# An antibody Fv against a bacteriophage protein

## The starting interface

The starting design was an antibody Fv modelled against the strands and adjoining loops of a bacteriophage protein from Pseudomonadota. All structures and effects described here came from computational prediction rather than measurement.

Target: MKNVMVFFNRQQVVVVRVEDGTTTILREYPNGEETHLKIRYAGVHSLTGDHIEFCVAADREITSNEIVEAANKLLK

Starting design: VH: EVQLVQSGAEVKKPGSSVKVSCKASGYTLTNYYLHWVRQAPGQGLEWIGEILPYAGHTNYNQKFKDRATLTVDKSTSTAYMELSSLRSEDTAVYYCARDADGTSPYQVLAIWGQGTLVTVSS VL: DIQMTQSPSSVSASVGDRVTITCKASQGIINYLAWYQQKPGKSPKLLIYAAHRRPSGVPSRFSDSGSGTDFTLTISSLQPEDFATYFCQQDGFLSSTFGGGTKVEIK

Predicted starting complex, target first:
């Protein structure tokens, strides 16, 4: 099982648990249109230079600041 | 042992369409995006788009979104790329490619088809 | 969309030389960069991906470095089979972008 931060439809980011072999996350827009969000590793560097990796799925490009902010809020 | 085998070279007139096939061998298509990439003679690689085989979901390079159509025939494990309104600058080798391992979030292009030369000439 | 600017466009080198190829992204990349080798008439071949990971059979003389916007591929001691064109790739959430390529030629 792995935790994935999901950025979808400009909504508040959520964490979803999926099996390790999962490559996409299905989401549906309010109008009924479906999308298959790709799960990616996203590597960021902490202030101490440590490399921290997150699983992310998004319907737009996401900045490293957005990743860190979401991680701080959701994963504590 | 996993291979992507593409259809043969094609010669087309401007204004026509081409449909290139990419057949998975050694397994059935997985729930991984299959990518299409082209290379004009003497030029670099240009990403056309991708398709998720079983869902049919696609993402396109904006340059091609109005002319390219990606599809999959699940029963034959064959993907297709159709490019319409062909012009001379569409002359290129067209590749399909995918990730070798369905369990990794890296999704890099580890398996490539052999390429299909499409020549567009008047 | 993220643009990948690859340099140099070509380099002339001798067997045994150290060769360095760079890719610069138009904005910071949170995904890992991939590097490909292509010989004339052949499909591209994956060399390095995701923080120095190499597919089985790729020699250790190939290494990468960088983060954020600036990335390099280094061939520590060029071999005869390394004369080829090299491409970087960034694969985002909705699109993918290749660098323009670097042709490594025999001097």
């Amino acid at each position: 099982m792995k935790n994935v931060m999901v950025f979808f439809n400009r909504q508040q980011v959520v964490v979803v648990r999926v099996e390790d072999g999962t490559t996409t996350i299905l989401r549906e827009y309010p109008n009924g249109e479906e999308t298959h969000l790709k799960i990616r590793y996203a590597g960021v560097h902490s202030l101490t230079g440590d490399h921290i990796e997150f699983c992310v799925a998004a319907d737009r490009e996401i900045t490293s600041n957005e990743i860190v902010e979401a991680a701080n809020k959701l994963l504590k | 042992e996993v291979q992507l085998v593409q259809s043969g070279a094609e010669v087309k007139k401007p204004g026509s369409s081409v449909k290139v096939s990419c057949k998975a061998s050694g397994y059935t298509l997985t729930n991984y995006y299959l990518h299409w990439v082209r290379q004009a003679p003497g030029q670099g690689l240009e990403w056309i788009g991708e398709i998720l085989p079983y869902a049919g979901h696609t993402n396109y390079n904006q340059k091609f979104k109005d002319r390219a159509t990606l599809t999959v025939d699940k029963s034959t494990s064959t993907a297709y790329m159709e490019l319409s309104s062909l012009r001379s600058e569409d002359t290129a080798v067209y590749y399909c490619a995918r990730d070798a391992d369905g369990t990794s979030p890296y999704q890099v292009l580890a398996i490539w088809g052999q390429g299909t030369l499409v020549t567009v000439s008047s | 969309d993220i643009q990948m600017t690859q340099s140099p466009s070509s380099v002339s080198a001798s067997v045994g030389d150290r060769v360095t190829i760079t890719c610069k992204a138009s904005q910071g990349i949170i995904n890992y960069l991939a590097w490909y080798q292509q010989k004339p008439g052949k499909s591209p071949k994956l060399l390095i991906y995701a923080a120095h990971r190499r597919p089985s059979g790729v020699p250790s003389r190939f290494s990468d470095s960088g983060s954020g916007t600036d990335f390099t591929l280094t061939i520590s001691s060029l071999q005869p089979e390394d004369f080829a064109t090299y491409f970087c790739q960034q694969d985002g959430f909705l699109s993918s972008t290749f660098g323009g390529g670097t042709k490594v030629e025999i001097k």

Binder residues carry H: (heavy chain) or L: (light chain), target residues have no prefix, and numbering is sequential along each chain.

At the centre, Lys38 formed salt bridges with H:Glu50 and L:Asp91, and the aspartate also paired with Arg40. CDR-H3 lay against Ile39 through Tyr41, and CDR-H2 against His36. L:Ile30 reached the helix bearing Ile67, while L:Phe93 rested among Arg40, Val56 through Ala58, Glu61 and Ile62. This design was the first baseline, the running best against which each trial was judged.

## CDR-H3 and the neighbouring light-chain loops

Mutating H:Thr103 to Ser and H:Gln107 to His was predicted to diminish binding. The histidine lay against Lys38 and Arg40 and hydrogen-bonded to the Ile39 backbone, residues that glutamine had only grazed. Serine, however, lost threonine's packing against Gly21, and CDR-H1 released Thr23.

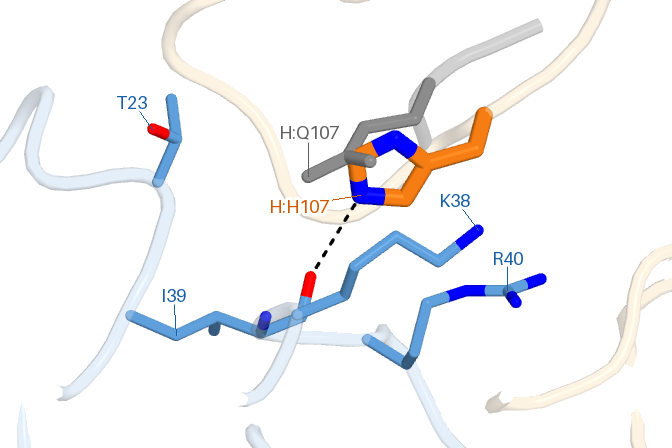
H:Gln107 to His beside Lys38, Ile39 and Arg40, with the old side chain gray, the new one orange and target residues blue. Each close-up shows one of several predicted models, with close polar atoms joined by dashes; the discussion ignores those that don't recur across predictions.

With H:Pro105 to Tyr and H:Tyr106 to His, predicted affinity was lower. Tyrosine kept proline's partners and added Lys2, Thr22 and Cys55, while histidine stayed on Tyr41. CDR-H1 lost hydrogen bonds to Thr23 and His36, possibly offsetting the wider contact.

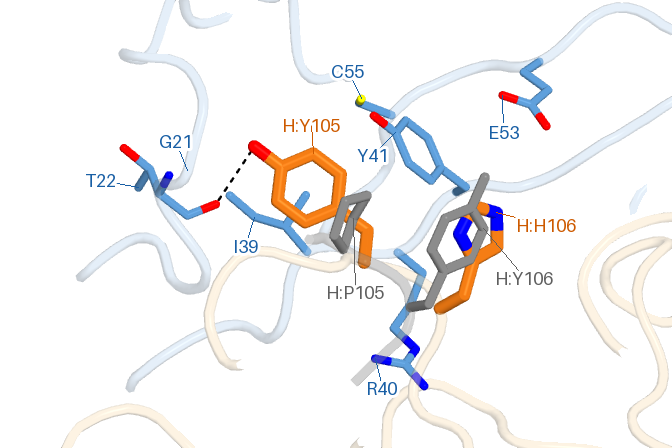
H:Pro105 to Tyr and H:Tyr106 to His near Thr22, Tyr41 and Cys55.

Combining L:Tyr32 to Asn with L:Asp91 to Glu left predicted affinity about the same, and neither was retained. Asparagine exchanged tyrosine's contacts with His51 and Glu53 for hydrogen bonds to the Tyr41 and Gly43 backbones. Glutamate lost both salt bridges despite keeping the charge, so gains and losses may have cancelled.

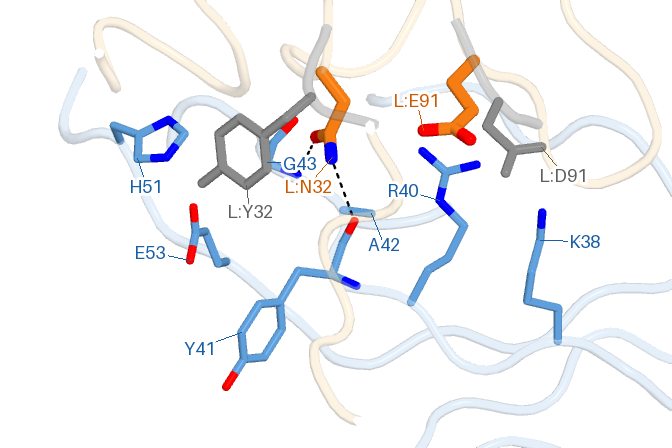
L:Tyr32 to Asn and L:Asp91 to Glu near Lys38, Arg40, Tyr41 and Gly43.

The pairing of H:Gln107 to Trp and L:Phe93 to Lys was computed to be strongly unfavorable. The variant could not be placed reliably, leaving its contacts unknown. Putting a charge in phenylalanine's largely nonpolar site was one plausible cause, and tryptophan's bulk another.

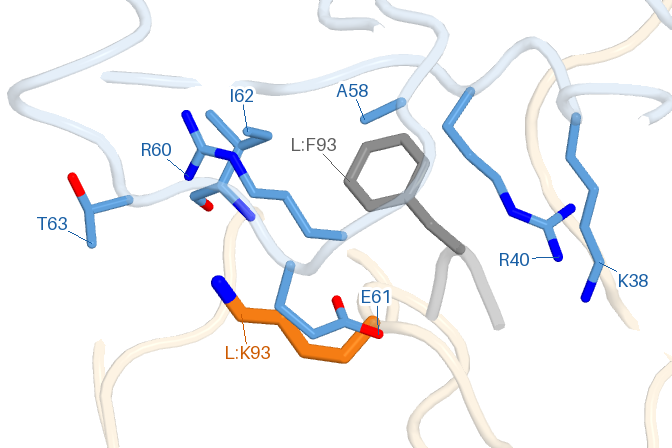
L:Phe93 to Lys, laid onto the earlier design's pose, near Arg40, Ala58 and Ile62.

When H:Gln107 to His was joined with L:Tyr32 to Asn, the modelled interaction got stronger, and both entered the baseline. Histidine again engaged Lys38, Ile39 and Arg40, whereas asparagine merely brushed Arg40. H:Pro105 gained a backbone hydrogen bond with Tyr41, and H:Tyr106 settled against Glu53. Removing the light-chain ring may have made room for CDR-H3, although neither mutation had brought a gain with its earlier partner.

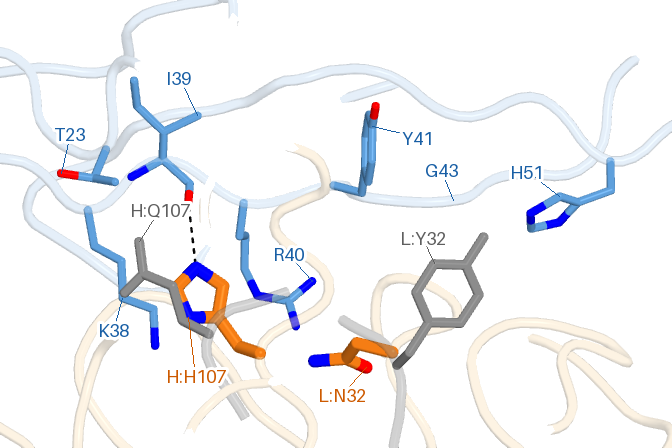
H:Gln107 to His and L:Tyr32 to Asn near Lys38, Ile39, Arg40 and Tyr41.

## The charged centre and the helix flank

Changing H:Glu50 to Tyr and H:Ser104 to Arg was predicted to diminish binding sharply. Tyrosine still touched Lys38 but could not pair with its charge. Arginine gained a salt bridge to Glu53 and lay against Tyr41, which serine had only skimmed. The new ion pair apparently could not replace the central one.

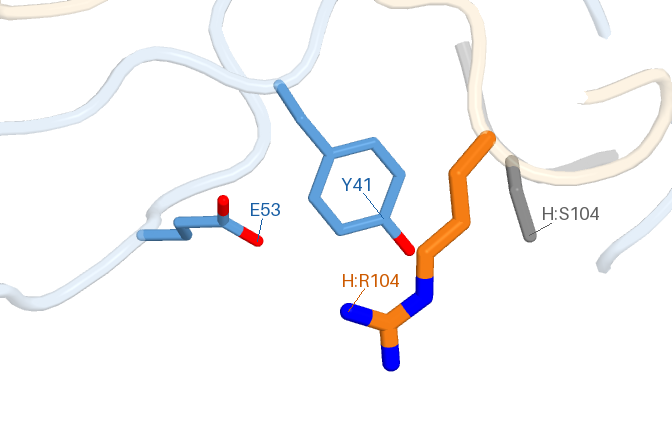
H:Ser104 to Arg beside Tyr41 and Glu53.

Predicted affinity was much lower after L:Asp91 to Glu and L:Ser95 to His, both in CDR-L3. Histidine preserved the backbone hydrogen bond to Glu61, but glutamate again failed to form salt bridges with Lys38 and Arg40. Its extra methylene probably misplaced the carboxylate.

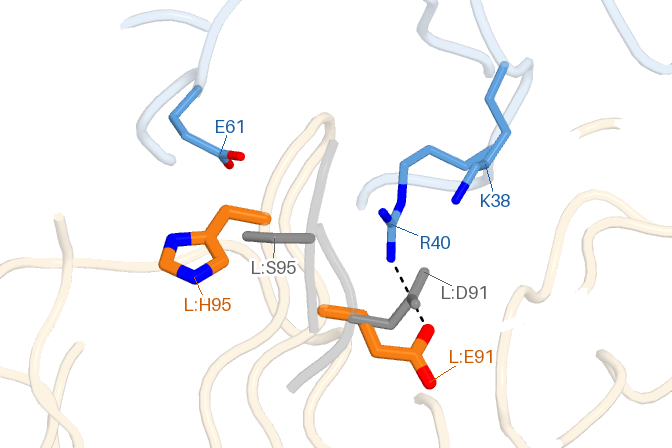
L:Asp91 to Glu and L:Ser95 to His near Lys38, Arg40 and Glu61.

With H:Tyr106 to Phe and L:Ile30 to Met, the modelled interaction got far weaker. Phenylalanine stayed on Tyr41 but, lacking a hydroxyl, lost the hydrogen bond to Glu53. Methionine retained Ala42 and Ile67 while giving up Arg40 and the backbone bond with Gly43. Either loss of polar anchoring could have mattered.

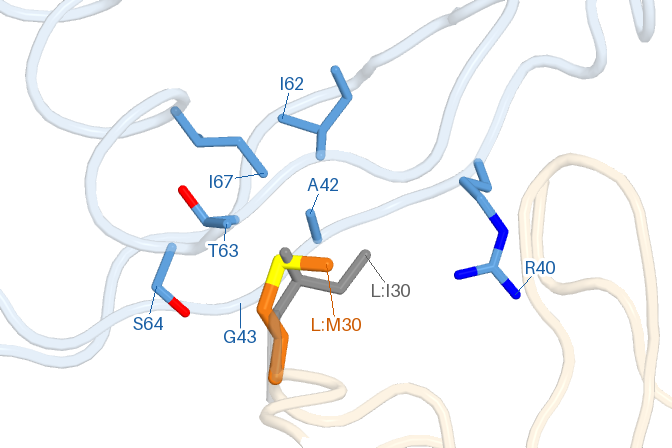
L:Ile30 to Met near Ala42, Gly43, Ser64 and Ile67.

A trial of L:Ile30 to Phe and L:Ser95 to Thr was computed to be highly unfavorable. The ring spread onto Val44 and Ile62 through Ser64, but the Gly43 backbone bond disappeared, as did the bond from L:95 to Glu61. Broader packing seemed a poor substitute for these main-chain links.

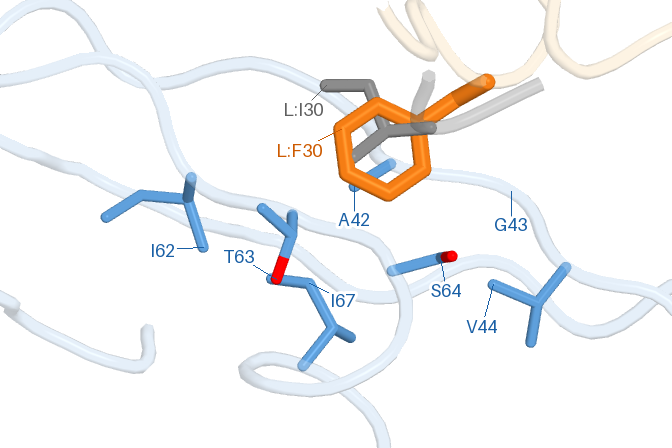
L:Ile30 to Phe near Gly43, Val44, Ile62 and Ile67.

Mutation of H:Glu50 to Gln and L:Arg53 to Ser lowered predicted affinity steeply. The original residues had formed salt bridges with Lys38 and Glu53, respectively, and neither neutral replacement kept a steady contact. Because glutamine is close to glutamate in size, charge was probably what held H:50 to the lysine.

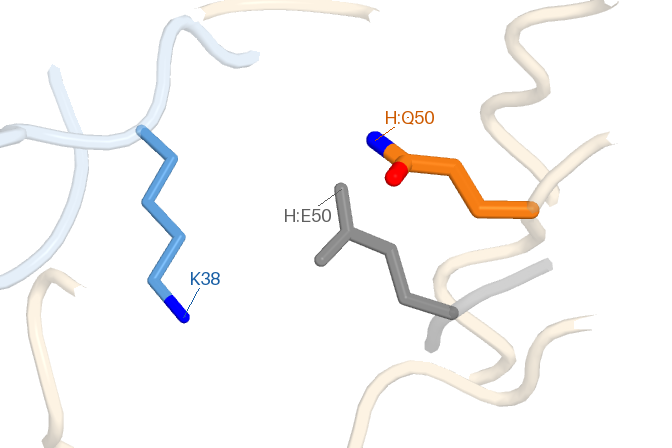
H:Glu50 to Gln beside Lys38.

Together, H:Tyr33 to Asp and L:Asp91 to Arg were predicted to diminish binding greatly. The new aspartate replaced tyrosine's packing on Lys38 with a salt bridge, but H:Glu50 lost its own. Arginine forfeited both ion pairs at L:91 and scarcely reached Arg40, consistent with repulsion between like charges.

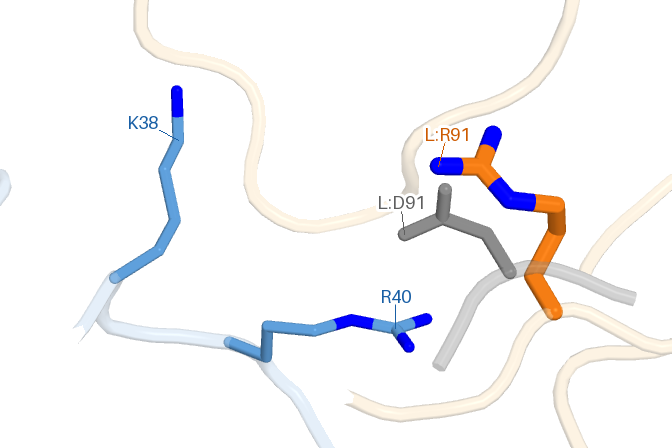
L:Asp91 to Arg near Lys38 and Arg40.

## Around Tyr41 and the loop bearing Glu61

The modelled interaction became much weaker with H:Pro105 to Arg and L:Leu94 to Lys. Lysine preserved leucine's contacts with Asp59, Arg60 and Glu61. Arginine still touched Tyr41 but lost the backbone bond to it and the packing on Ile39 and Arg40. H:Tyr106 also lost its packing, suggesting a disturbed CDR-H3.

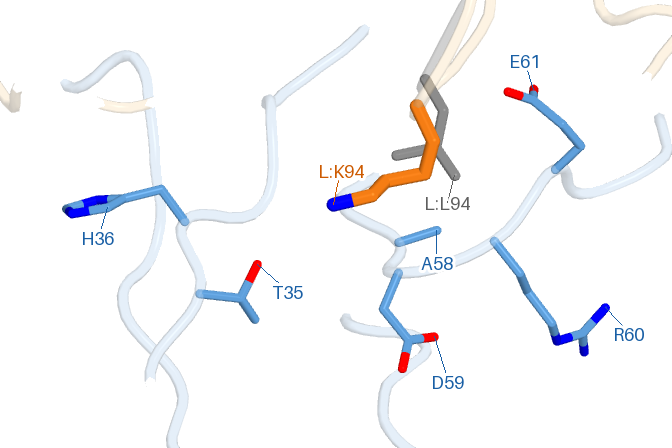
L:Leu94 to Lys near Asp59, Arg60 and Glu61.

Introducing H:His107 to Glu and L:Ala50 to Tyr was computed to be unfavorable. Glutamate formed salt bridges with Lys38 and Arg40, and tyrosine reached Arg40 and Tyr41 from a position that had made little contact. Yet CDR-H3 lost its hydrogen bonds to the Ile39 and Tyr41 backbones, which may have outweighed the complementary charge.

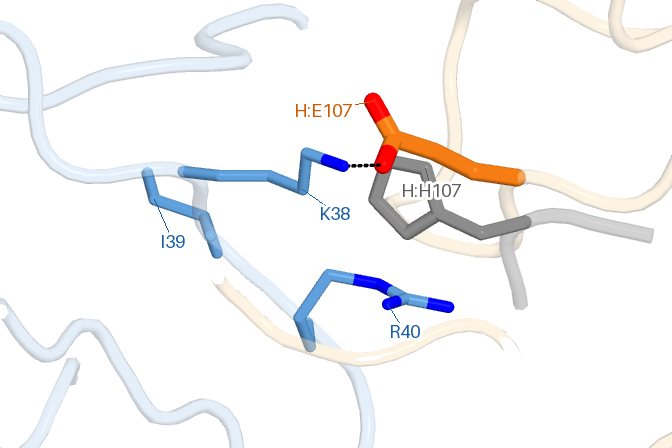
H:His107 to Glu beside Lys38, Ile39 and Arg40.

For H:Tyr106 to Trp with L:Ser95 to Tyr, predicted affinity was far lower. Tryptophan covered Tyr41 and Glu53 without reproducing the hydrogen bonds to Glu53 and Arg40, while L:Tyr95 kept its Glu61 bond and added packing. As with phenylalanine, an aromatic ring alone appeared insufficient at H:106.

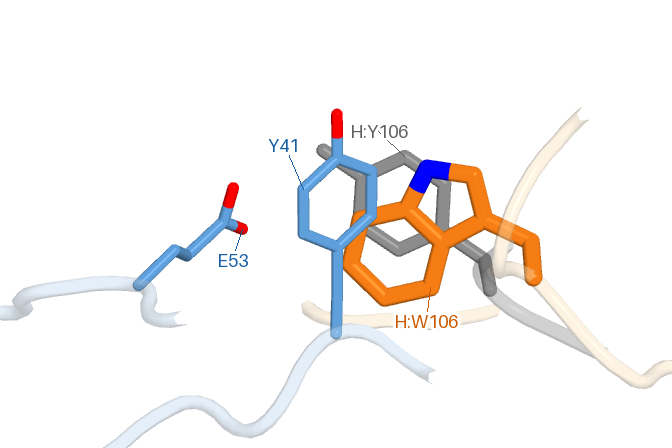
H:Tyr106 to Trp beside Tyr41 and Glu53.

## The heavy-chain rim and CDR-L3

Changing H:Gly102 to Glu and L:Leu94 to His was predicted to diminish binding markedly. Glutamate, like glycine, hardly touched Thr23, so its charge found no target partner. Histidine kept Arg60 but lost Asp59 and the backbone bond to Glu61, perhaps loosening CDR-L3.

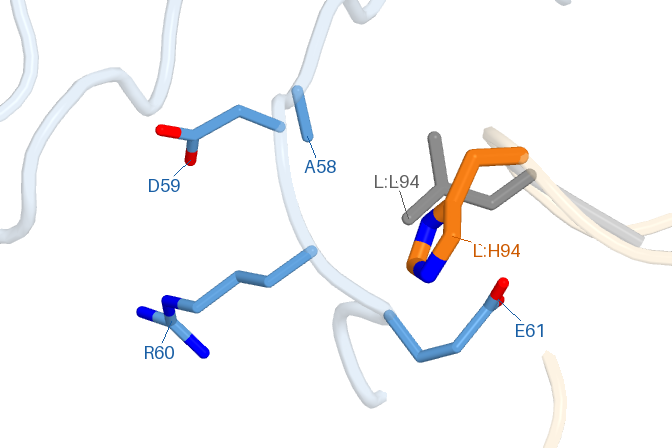
L:Leu94 to His near Asp59, Arg60 and Glu61.

The combination of H:Ala55 to Pro and H:Gly102 to Pro was predicted to boost binding, and both joined the baseline. The contacts did not explain this: H:Pro55 rested on His36 as alanine had, and H:Pro102 only grazed Lys2, Gly21 and Thr23. Proline restricts backbone motion and may have steadied one or both loops.

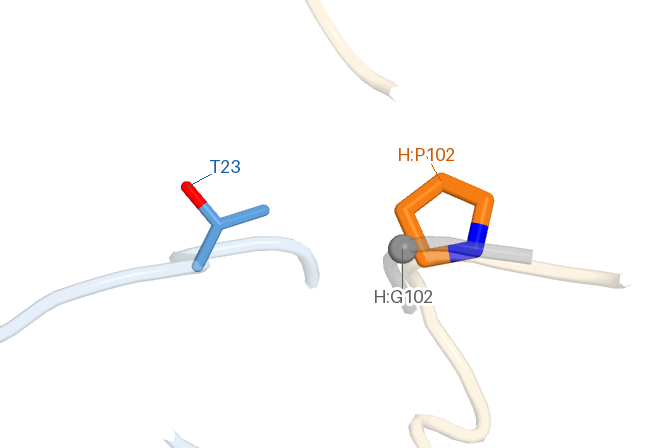
H:Gly102 to Pro near Thr23.

Mutating L:Asp91 to Gln and L:Gly92 to Tyr made the modelled interaction far weaker. No dependable pose emerged, so the new contacts were unknown. Glutamine removed the charge that had paired with Lys38 and Arg40, and tyrosine may have crowded the site where glycine's backbone had bonded to Lys38.

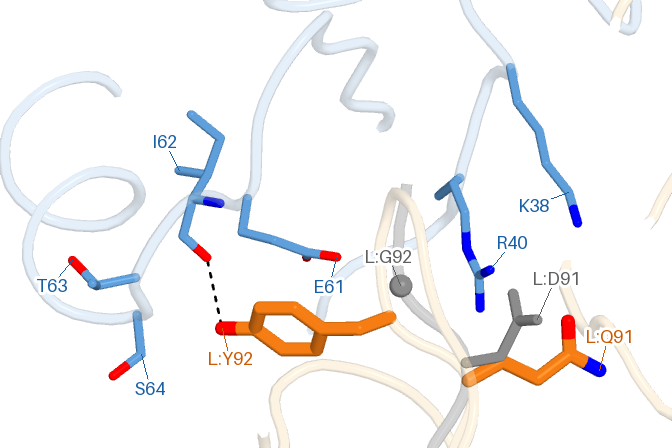
L:Asp91 to Gln and L:Gly92 to Tyr near Lys38, Arg40 and Glu61.

## The resulting interface

The best design carried H:Ala55 to Pro, H:Gly102 to Pro, H:Gln107 to His and L:Tyr32 to Asn. Its predicted affinity was far higher than that of the starting design, and its interface was modelled with confidence.

Final design: VH: EVQLVQSGAEVKKPGSSVKVSCKASGYTLTNYYLHWVRQAPGQGLEWIGEILPYPGHTNYNQKFKDRATLTVDKSTSTAYMELSSLRSEDTAVYYCARDADPTSPYHVLAIWGQGTLVTVSS VL: DIQMTQSPSSVSASVGDRVTITCKASQGIINNLAWYQQKPGKSPKLLIYAAHRRPSGVPSRFSDSGSGTDFTLTISSLQPEDFATYFCQQDGFLSSTFGGGTKVEIK

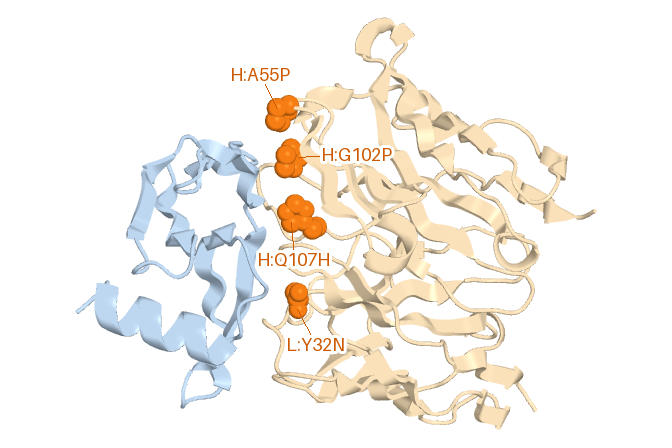
The final complex, with the target pale blue, the binder pale orange and side chains that differ from the start as orange spheres.

Because mutations came in pairs, preferences at single positions remained inferences. Around Lys38 and Arg40, the predictions favored glutamate at H:50 and the shorter aspartate at L:91, next to glycine at L:92. Along Ile39 through Tyr41 they favored H:Pro105, H:Tyr106 and H:His107, the last accompanied by a small polar asparagine at L:32. Glu53 was matched by the H:Tyr106 hydroxyl and the positive charge of L:Arg53. On the flanks, hydrophobic L:Ile30, L:Phe93 and L:Leu94 combined packing with backbone bonds to Gly43 or Glu61, and the proline pair suited the heavy-chain rim.

The predictions disfavored neutralizing or reversing the central acids and introducing positive charge at L:93 or H:105. They also disfavored larger or charged side chains that added contacts at the cost of existing hydrogen bonds, particularly those to the target's backbone.